Student: An aspartate on one strand of the target is ringed by an arginine, tyrosines and a valine from an antibody Fv. The target is a DUF4288 domain-containing protein from Kangiellaceae.

Its sequence, possibly a single domain, is: MKVFVIETHLLGGEQDHGVFECQENAQKYIEQNDSLHGSPEVLQLTVIGHIEQIGVVYAASSYDAEQDLLFFESVYGNRDDAQQAAGANGLVLRRKIIKKSDF

The starting Fv is: VH: QVQLQESGPGLVKPSETLSLTCTVSGYSISGRYIWGWIRQPPGKGLEWIGSIDHSGKTYYNPSLKTRVTISVDTSKNQFSLKLSSVTAADTAVYYCARGLLINLDPFTPKHPLFYIWGQGTMVTVSS VL: QSALTQPPSASGSPGQSVTISCTGTSSNIGRYDFVSWYQQHPGKAPKLMIYEVDSRMSGVPDRFSGSKSGNTASLTVSGLQAEDEADYYCSSGAGGSTLVFGGGTKLTVL

Predicted complex (target, then binder):
């Protein structure tokens, strides 16, 4: 399953800025949201692993202790795969996929 | 790892201003983190006081907002709490914390998730 | 001040399950999927255990689980162990990037 994620390429504490079913709505969100900083970009990602709940993905970020930064890794279909990617000091956030009809 | 340490006077007189500082060590105050103050009266529950985000925007508990100021000093790697006009009801352990503003999707409000806490400092308000 | 209502105490024997409730309103728990649970041992800072209703922090055993229905959130501790004896606090988002907390529940392991 493919989803579209907005990434701003900012350092420190940055997370994904939403998970979208279609590229057009992700791009419209960038255009409509002036509060996005950096260089916002729509990434097409394949959801990794088995899907635990339809319409939900898990965004994993790993922690780099030397920089004190979270780095977005990818989106996963289940919590266990996301937690493995995030590691012991990373962060896993549950994300609702923004459907085409929801925009 | 990032460590947070509260400091300030342990005793404050009624009607005066309680002033606390949270020193962040290990890494600089930077990035998209949110910084908060939470207090706990002796033998009672937790109360969120307020937060400050990376852009300098403050968010205050409505019950305290007229008396609270939270600020950041990046050059000292510190953030601070001032609570004016204190009474005995303000006697508590005060915690500073670091977190992230998160939401489930871009159309829902963000809320602070505090997952790194200081050890707490006791402040007594007494004559 | 405490916008969320918790029972003041709960207890169970080792190996049993205990559920701690946290009741709010349609302006906090009922509106936002932003419920957190904190564990606090005496003299220590609170430790975040559960966030986003049912997500466990890294290193938290899977015998800790969260849920919500309507305006009420629940923390269930199964396979109760002596180290689970602590105070437990819920919190919820309340809009405008604000938080509210519960009054706390003292969990005793018999």
């Amino acid at each position: 399953m493919k989803v579209f994620v907005i990434e701003t390429h900012l350092l420190g504490g940055e997370q994904d800025h939403g998970v979208f079913e279609c590229q057009e709505n992700a791009q419209k969100y960038i255009e409509q949201n002036d509060s996005l900083h950096g260089s916002p970009e729509v990434l097409q990602l394949t959801v990794i692993g088995h899907i635990e709940q339809i319409g939900v993905v898990y965004a994993a970020s790993s922690y780099d202790a030397e920089q004190d930064l979270l780095f977005f890794e990818s989106v996963y279909g289940n919590r266990d795969d996301a937690q493995q990617a995030a590691g012991a000091n990373g962060l896993v956030l549950r994300r609702k996929i923004i459907k085409k009809s929801d925009f | 790892q990032v460590q947070l340490q509260e400091s300030g006077p342990g005793l404050v007189k009624p009607s005066e201003t309680l002033s606390l500082t949270c020193t962040v060590s290990g890494y600089s105050i930077s990035g998209r983190y949110i910084w908060g103050w939470i207090r706990q009266p002796p033998g009672k529950g937790l109360e969120w006081i307020g937060s400050i985000d990376h852009s300098g925007k403050t968010y205050y508990n409505p019950s305290l907002k007229t008396r609270v100021t939270i600020s950041v000093d990046t050059s000292k790697n510190q953030f601070s709490l001032k609570l004016s006009s204190v009474t005995a009801a303000d006697t508590a352990v005060y915690y500073c914390a670091r977190g992230l503003l998160i939401n489930l999707d871009p159309f829902t409000p963000k809320h602070p998730l505090f997952y790194i806490w200081g050890q707490g400092t006791m402040v007594t308000v007494s004559s | 001040q405490s916008a969320l209502t918790q029972p003041p105490s709960a207890s169970g024997s080792p190996g049993q399950s205990v559920t701690i409730s946290c009741t709010g309103t349609s302006s906090n728990i009922g509106r936002y999927d932003f419920v957190s649970w904190y564990q606090q041992h005496p003299g220590k800072a609170p430790k975040l255990m559960i966030y986003e209703v049912d997500s466990r922090m890294s290193g938290v055993p899977d015998r800790f689980s969260g849920s919500k229905s309507g305006n009420t959130a629940s923390l269930t501790v199964s396979g109760l162990q002596a180290e689970d004896e602590a105070d437990y606090y819920c919190s919820s988002g309340a809009g405008g990037s604000t938080l509210v907390f519960g009054g706390g529940t003292k969990l005793t392991v018999l």

How should I read the edits?

Tutor: Every structure and binding outcome here is a computational estimate, and none has been measured. HC and LC mark the antibody's heavy and light chains, each numbered sequentially. That aspartate is target D68. Each variant is compared with the template, the best design so far.

Student: HC N103, in CDR-H3, hydrogen-bonds through its backbone to target R95. What does N103D do?

Tutor: It ranks worse, and no reliable pose emerges. Aspartate has the same backbone, so the original contact doesn't explain the drop.

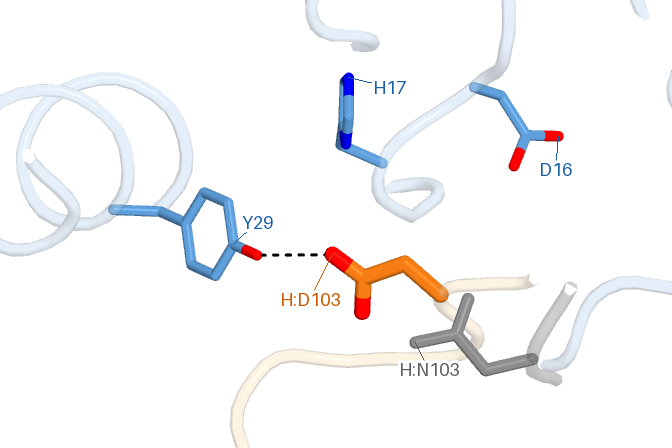
HC N103D near target D16, H17 and Y29, with the old side chain gray, the new one orange and target residues blue. These views use one predicted model apiece and draw its polar contacts as dashes; only those that persist from model to model count as bonds in the text.

Student: HC F107 lies against target Y29, I98 and F103. Framework residue LC Y51 touches target V92 and hydrogen-bonds to its backbone. What about HC F107Y with LC Y51A?

Tutor: Predicted binding is far weaker, and the pose is uncertain. A hydroxyl may suit that greasy patch poorly, while alanine gives up a ring and its hydrogen bonding. Either edit could be responsible.

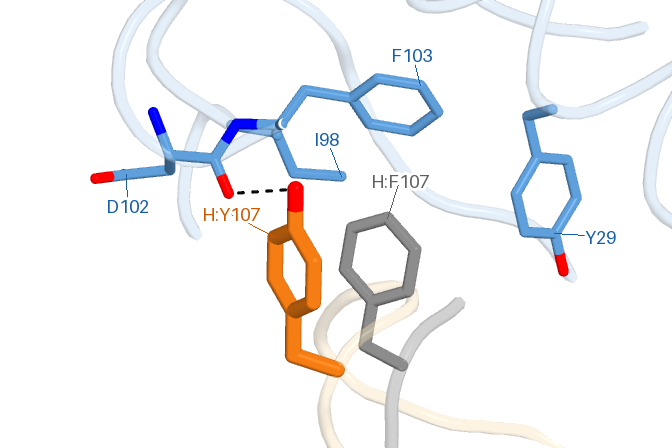
HC F107Y beside target Y29, I98, D102 and F103.

Student: LC E52, in CDR-L2, makes hydrogen bonds involving its own backbone and that of target R94. How does E52L fare?

Tutor: It ranks far worse, with no dependable pose. Leucine's side chain can neither hydrogen-bond nor offset the nearby positive charge, which probably matters beside an arginine.

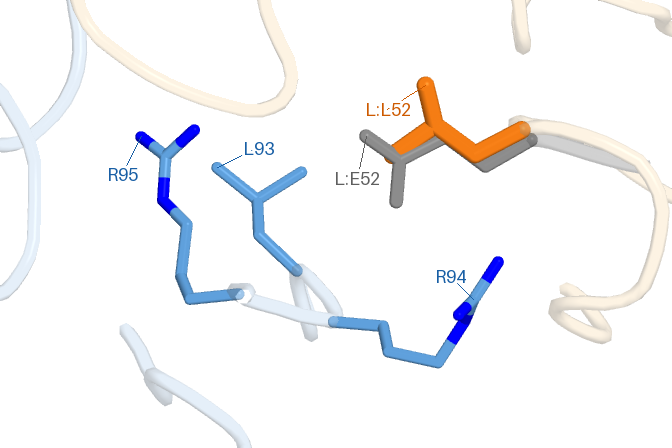
LC E52L with target L93, R94 and R95.

Student: In CDR-H1, HC Y27 lies along target A65 through D68 and hydrogen-bonds to the A65 backbone. And Y27L?

Tutor: That is expected to be a weaker binder. Its placement is unclear, but leucine plausibly covers this largely polar stretch less well than a broad ring with a hydroxyl.

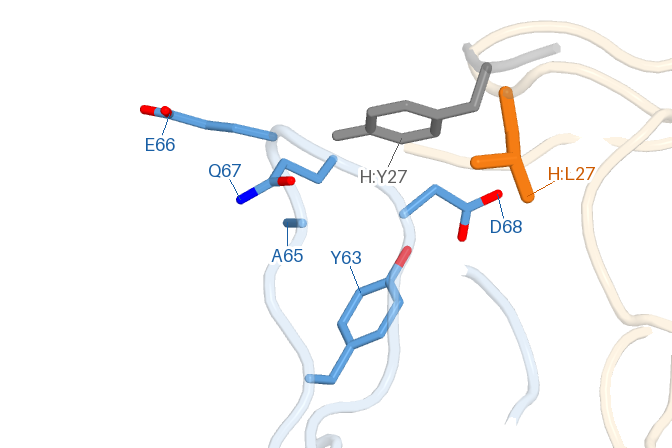
HC Y27L laid onto the earlier pose, with target Y63 and A65 through D68.

Student: HC Y33 rests on target G13 and hydrogen-bonds to the backbone of target D68. What happens with Y33G?

Tutor: The edit is predicted to impair binding greatly, and the model settles on no clear pose. Glycine likely removes a bridge between two parts of the site and may loosen the loop.

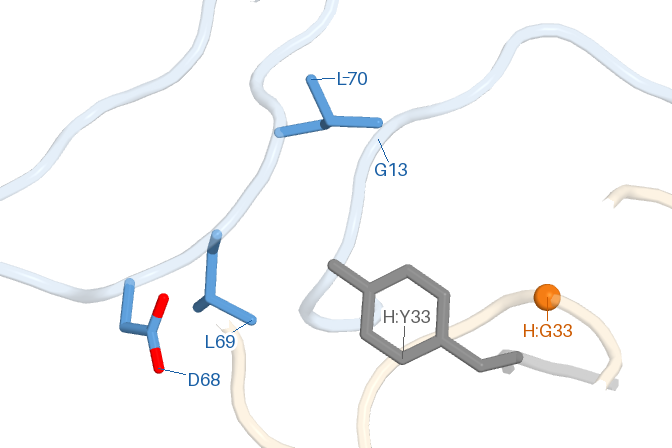
HC Y33G near target G13, D68, L69 and L70.

Student: And HC Y33R, replacing that same link between target G13 and D68?

Tutor: This also ranks far worse, again without a trustworthy pose. Length and positive charge seem poor substitutes. Both results suggest a preference for tyrosine's flat ring and well-placed hydroxyl.

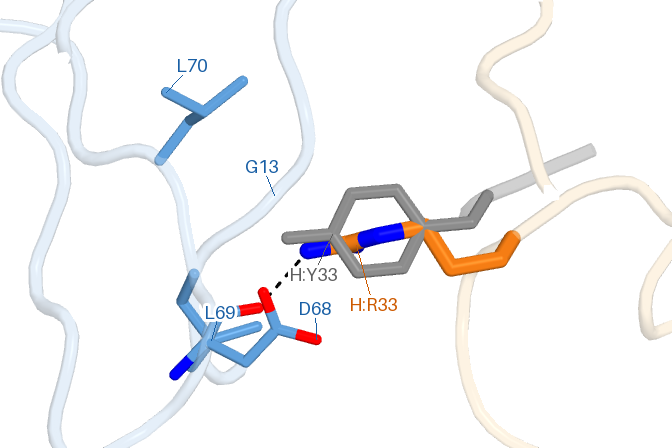
HC Y33R near target G13, D68, L69 and L70.

Student: HC Y115, at the end of CDR-H3, only grazes target L70. What does Y115L bring?

Tutor: It is predicted to boost binding and becomes the template. The leucine makes no lasting target contact, while elsewhere HC H54 now touches target H37. The benefit may be indirect, through how the loop sits, but the contacts don't establish that.

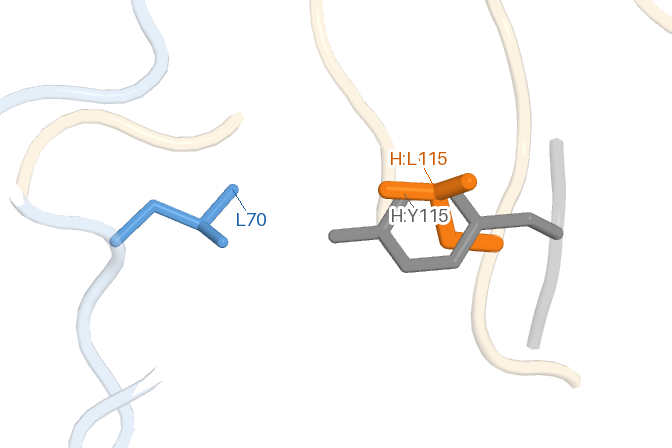
HC Y115L beside target L70.

Student: HC I102 packs against target L93. How about I102V?

Tutor: Predicted binding is weaker. Valine still reaches L93, but with one carbon fewer it probably fills that hydrophobic contact less completely.

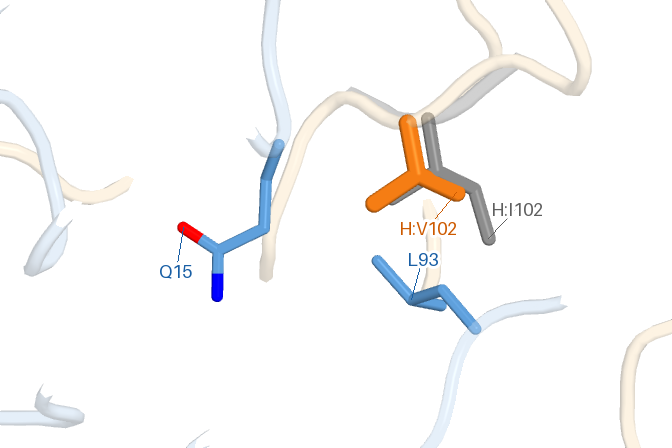
HC I102V with target Q15 and L93.

Student: LC S55, in CDR-L2, hydrogen-bonds to target R79. What follows from S55K?

Tutor: A much weaker binder is expected, and its pose is unresolved. A long, positive side chain near target R79 and R94 could bring both crowding and repulsion.

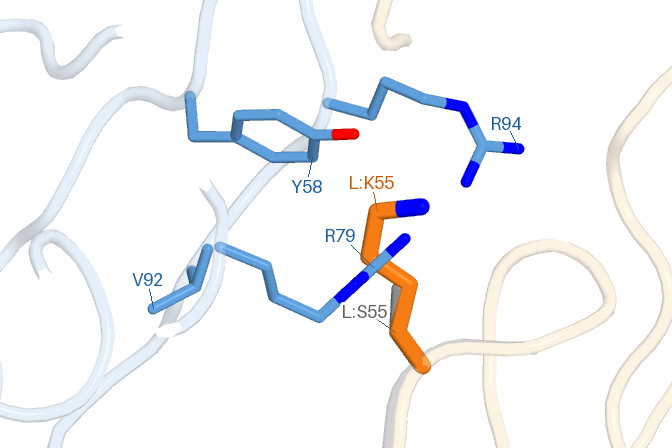
LC S55K laid onto the earlier pose, with target Y58, R79, V92 and R94.

Student: HC R98, at the base of CDR-H3, forms a salt bridge with target D68. What about R98Q?

Tutor: It is predicted to diminish binding sharply, leaving no convincing pose. Glutamine is shorter and neutral, so losing the charge pair is the likely cause.

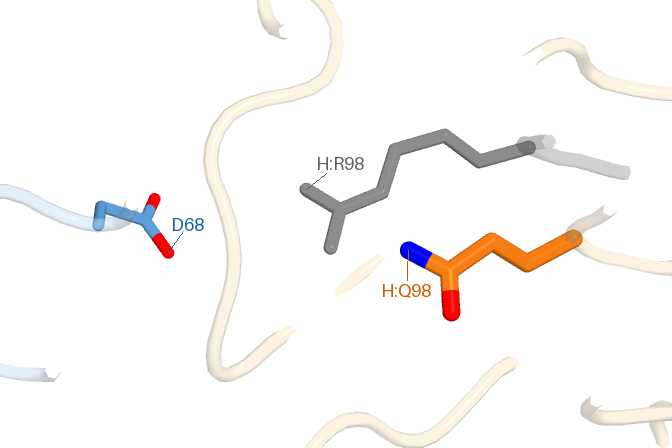
HC R98Q with target D68.

Student: Back at LC S55 and its hydrogen bond to target R79, how does S55G do?

Tutor: It ranks better and is carried into the template. Glycine hardly meets R79, but LC E52 now packs against target R94, and HC L100 against target Q15. The serine's bond is apparently dispensable. Taken with the lysine result, this suggests that room or backbone freedom matters more here.

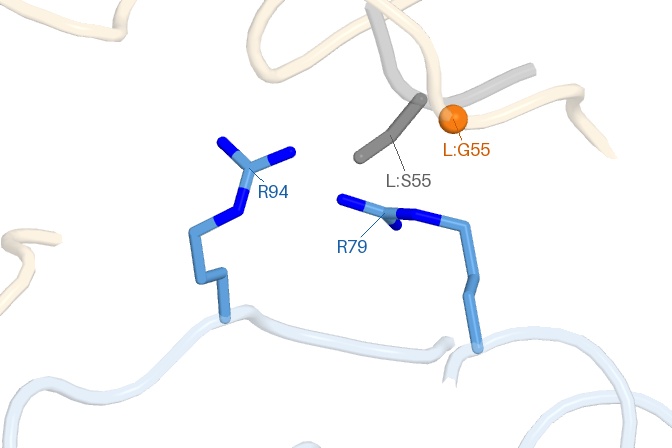
LC S55G near target R79 and R94.

Student: HC R32 now touches target G12 and makes backbone-to-backbone hydrogen bonds with G12 and G13. LC Y51 lies on target L91 and V92, bonding to the V92 backbone. What of HC R32K with LC Y51D?

Tutor: Predicted binding is about the same, so the template stays. The pose shifts: HC K32 forms a salt bridge with target E14 and touches L70, while LC D51 pairs with target R79. Other new contacts include HC L100 on target L91, but HC Y27, Y33 and R98 lose their links to target D68. Gains seem to offset losses, and neither edit can be judged alone.

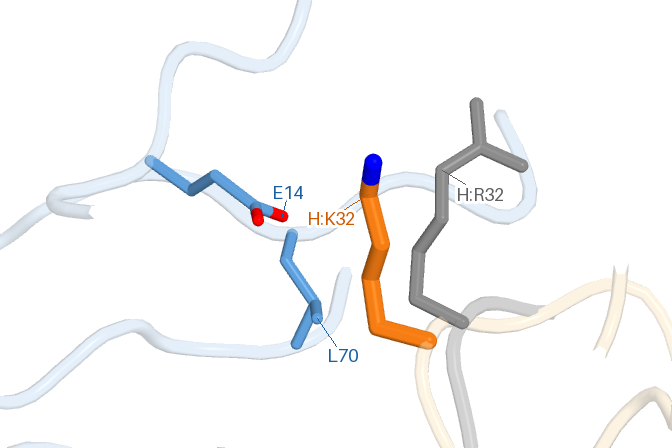
HC R32K with target E14 and L70, the old binder laid onto the new pose.

Student: HC N103 still has its backbone bond to target R95. How does N103D fare on this template?

Tutor: Once more it ranks worse. The aspartate hydrogen-bonds to target H17 and Y29 instead. Despite gains elsewhere, including a salt bridge from LC D33 to target R94, HC L104 loses its packing on R94 and its backbone bond to target K96. In this setting, the new partners may draw the loop off the target strand.

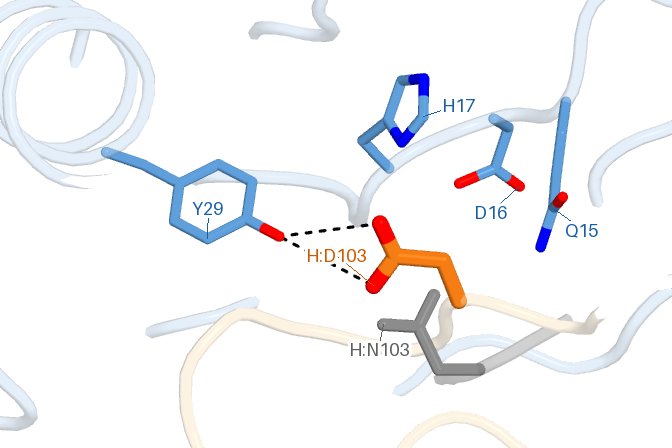
HC N103D with target Q15, D16, H17 and Y29, the old binder laid onto the new pose.

Student: In the template, HC L104 lies against target R94 and K96, with a backbone-to-backbone bond to K96. LC D33, in CDR-L1, only brushes R94. What do HC L104E and LC D33Q do together?

Tutor: The pair is predicted to improve binding, and both enter the template. HC E104 keeps the backbone bond and forms a salt bridge with target R94, while LC Q33 stays marginal. LC D54 loses its salt bridge to R94, LC E52 loses a backbone bond to it, and HC L100 leaves target Q15. Glutamate plausibly suits this basic strand, though this comparison cannot divide the credit.

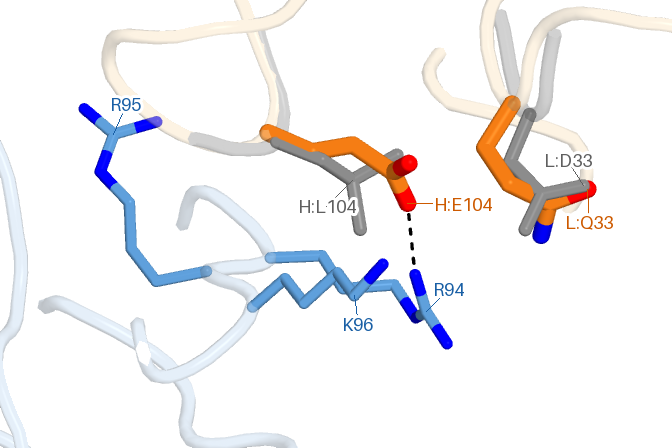
HC L104E and LC D33Q with target R94, R95 and K96.

Student: With HC N103 bonded through its backbone to target R95, and LC Q33 just skimming R94, what about HC N103D plus LC Q33D?

Tutor: The ranking is essentially unchanged, and the template stands. HC D103 keeps the backbone bond and adds a salt bridge to target R95, and LC D33 forms one with R94. Extra charge pairs may simply repay the cost of shedding water. This variant differs from the preceding N103D variant only by HC L104E and fares better, which suggests that the glutamate helps.

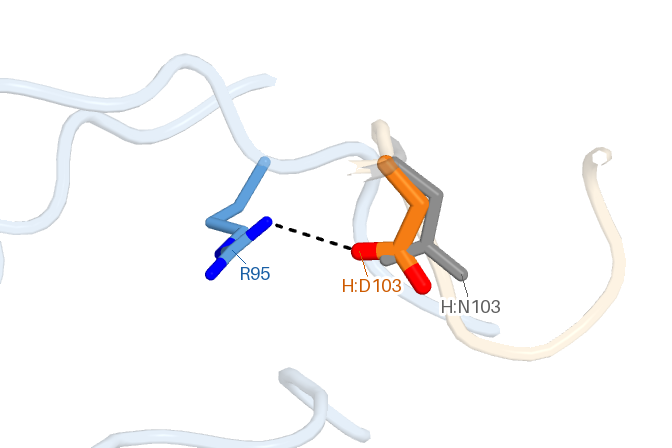
HC N103D beside target R95.

Student: Which design comes out best overall?

Tutor: The one carrying HC Y115L, HC L104E, LC S55G and LC D33Q. It ranks far better than the start, and its interface is predicted with confidence.

Its sequence is: VH: QVQLQESGPGLVKPSETLSLTCTVSGYSISGRYIWGWIRQPPGKGLEWIGSIDHSGKTYYNPSLKTRVTISVDTSKNQFSLKLSSVTAADTAVYYCARGLLINEDPFTPKHPLFLIWGQGTMVTVSS VL: QSALTQPPSASGSPGQSVTISCTGTSSNIGRYQFVSWYQQHPGKAPKLMIYEVDGRMSGVPDRFSGSKSGNTASLTVSGLQAEDEADYYCSSGAGGSTLVFGGGTKLTVL

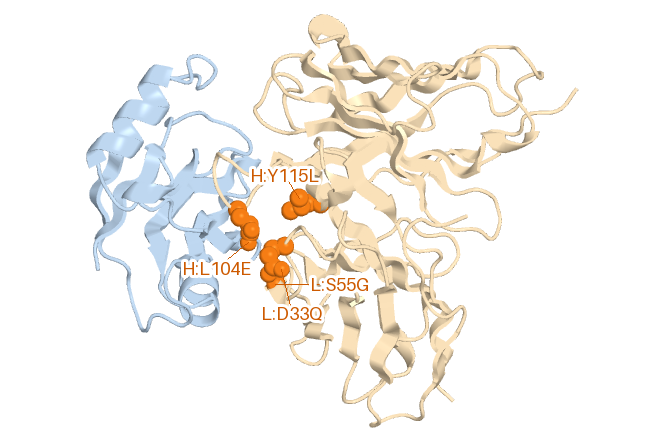
The whole final complex, with the target pale blue, the binder pale orange and side chains that differ from the start as orange spheres.

Student: So what does this target want from a binder?

Tutor: Around target D68, the predictions favor a positive arginine at HC 98 and tyrosines at HC 27 and 33, although a shifted pose can compensate for losing those contacts.

Along the target strand from L91 to K96, they favor backbone hydrogen bonds, made by LC Y51, LC E52, HC N103 and HC E104, with isoleucine at HC 102 covering target L93. Acids at LC 52, LC 54 and HC 104 meet target R79 and R94. HC P106 and F107 cover the hydrophobic patch around target Y29 and I98, though neither is tested alone. At the margins, glycine at LC 55 and leucine at HC 115 are preferred.

The predictions argue against lysine at LC 55, leucine at LC 52, trimming HC I102, or replacing the residues around target D68 one at a time. They also discourage adding acids indiscriminately: aspartate at HC 103 brings no predicted gain, even when it forms a salt bridge.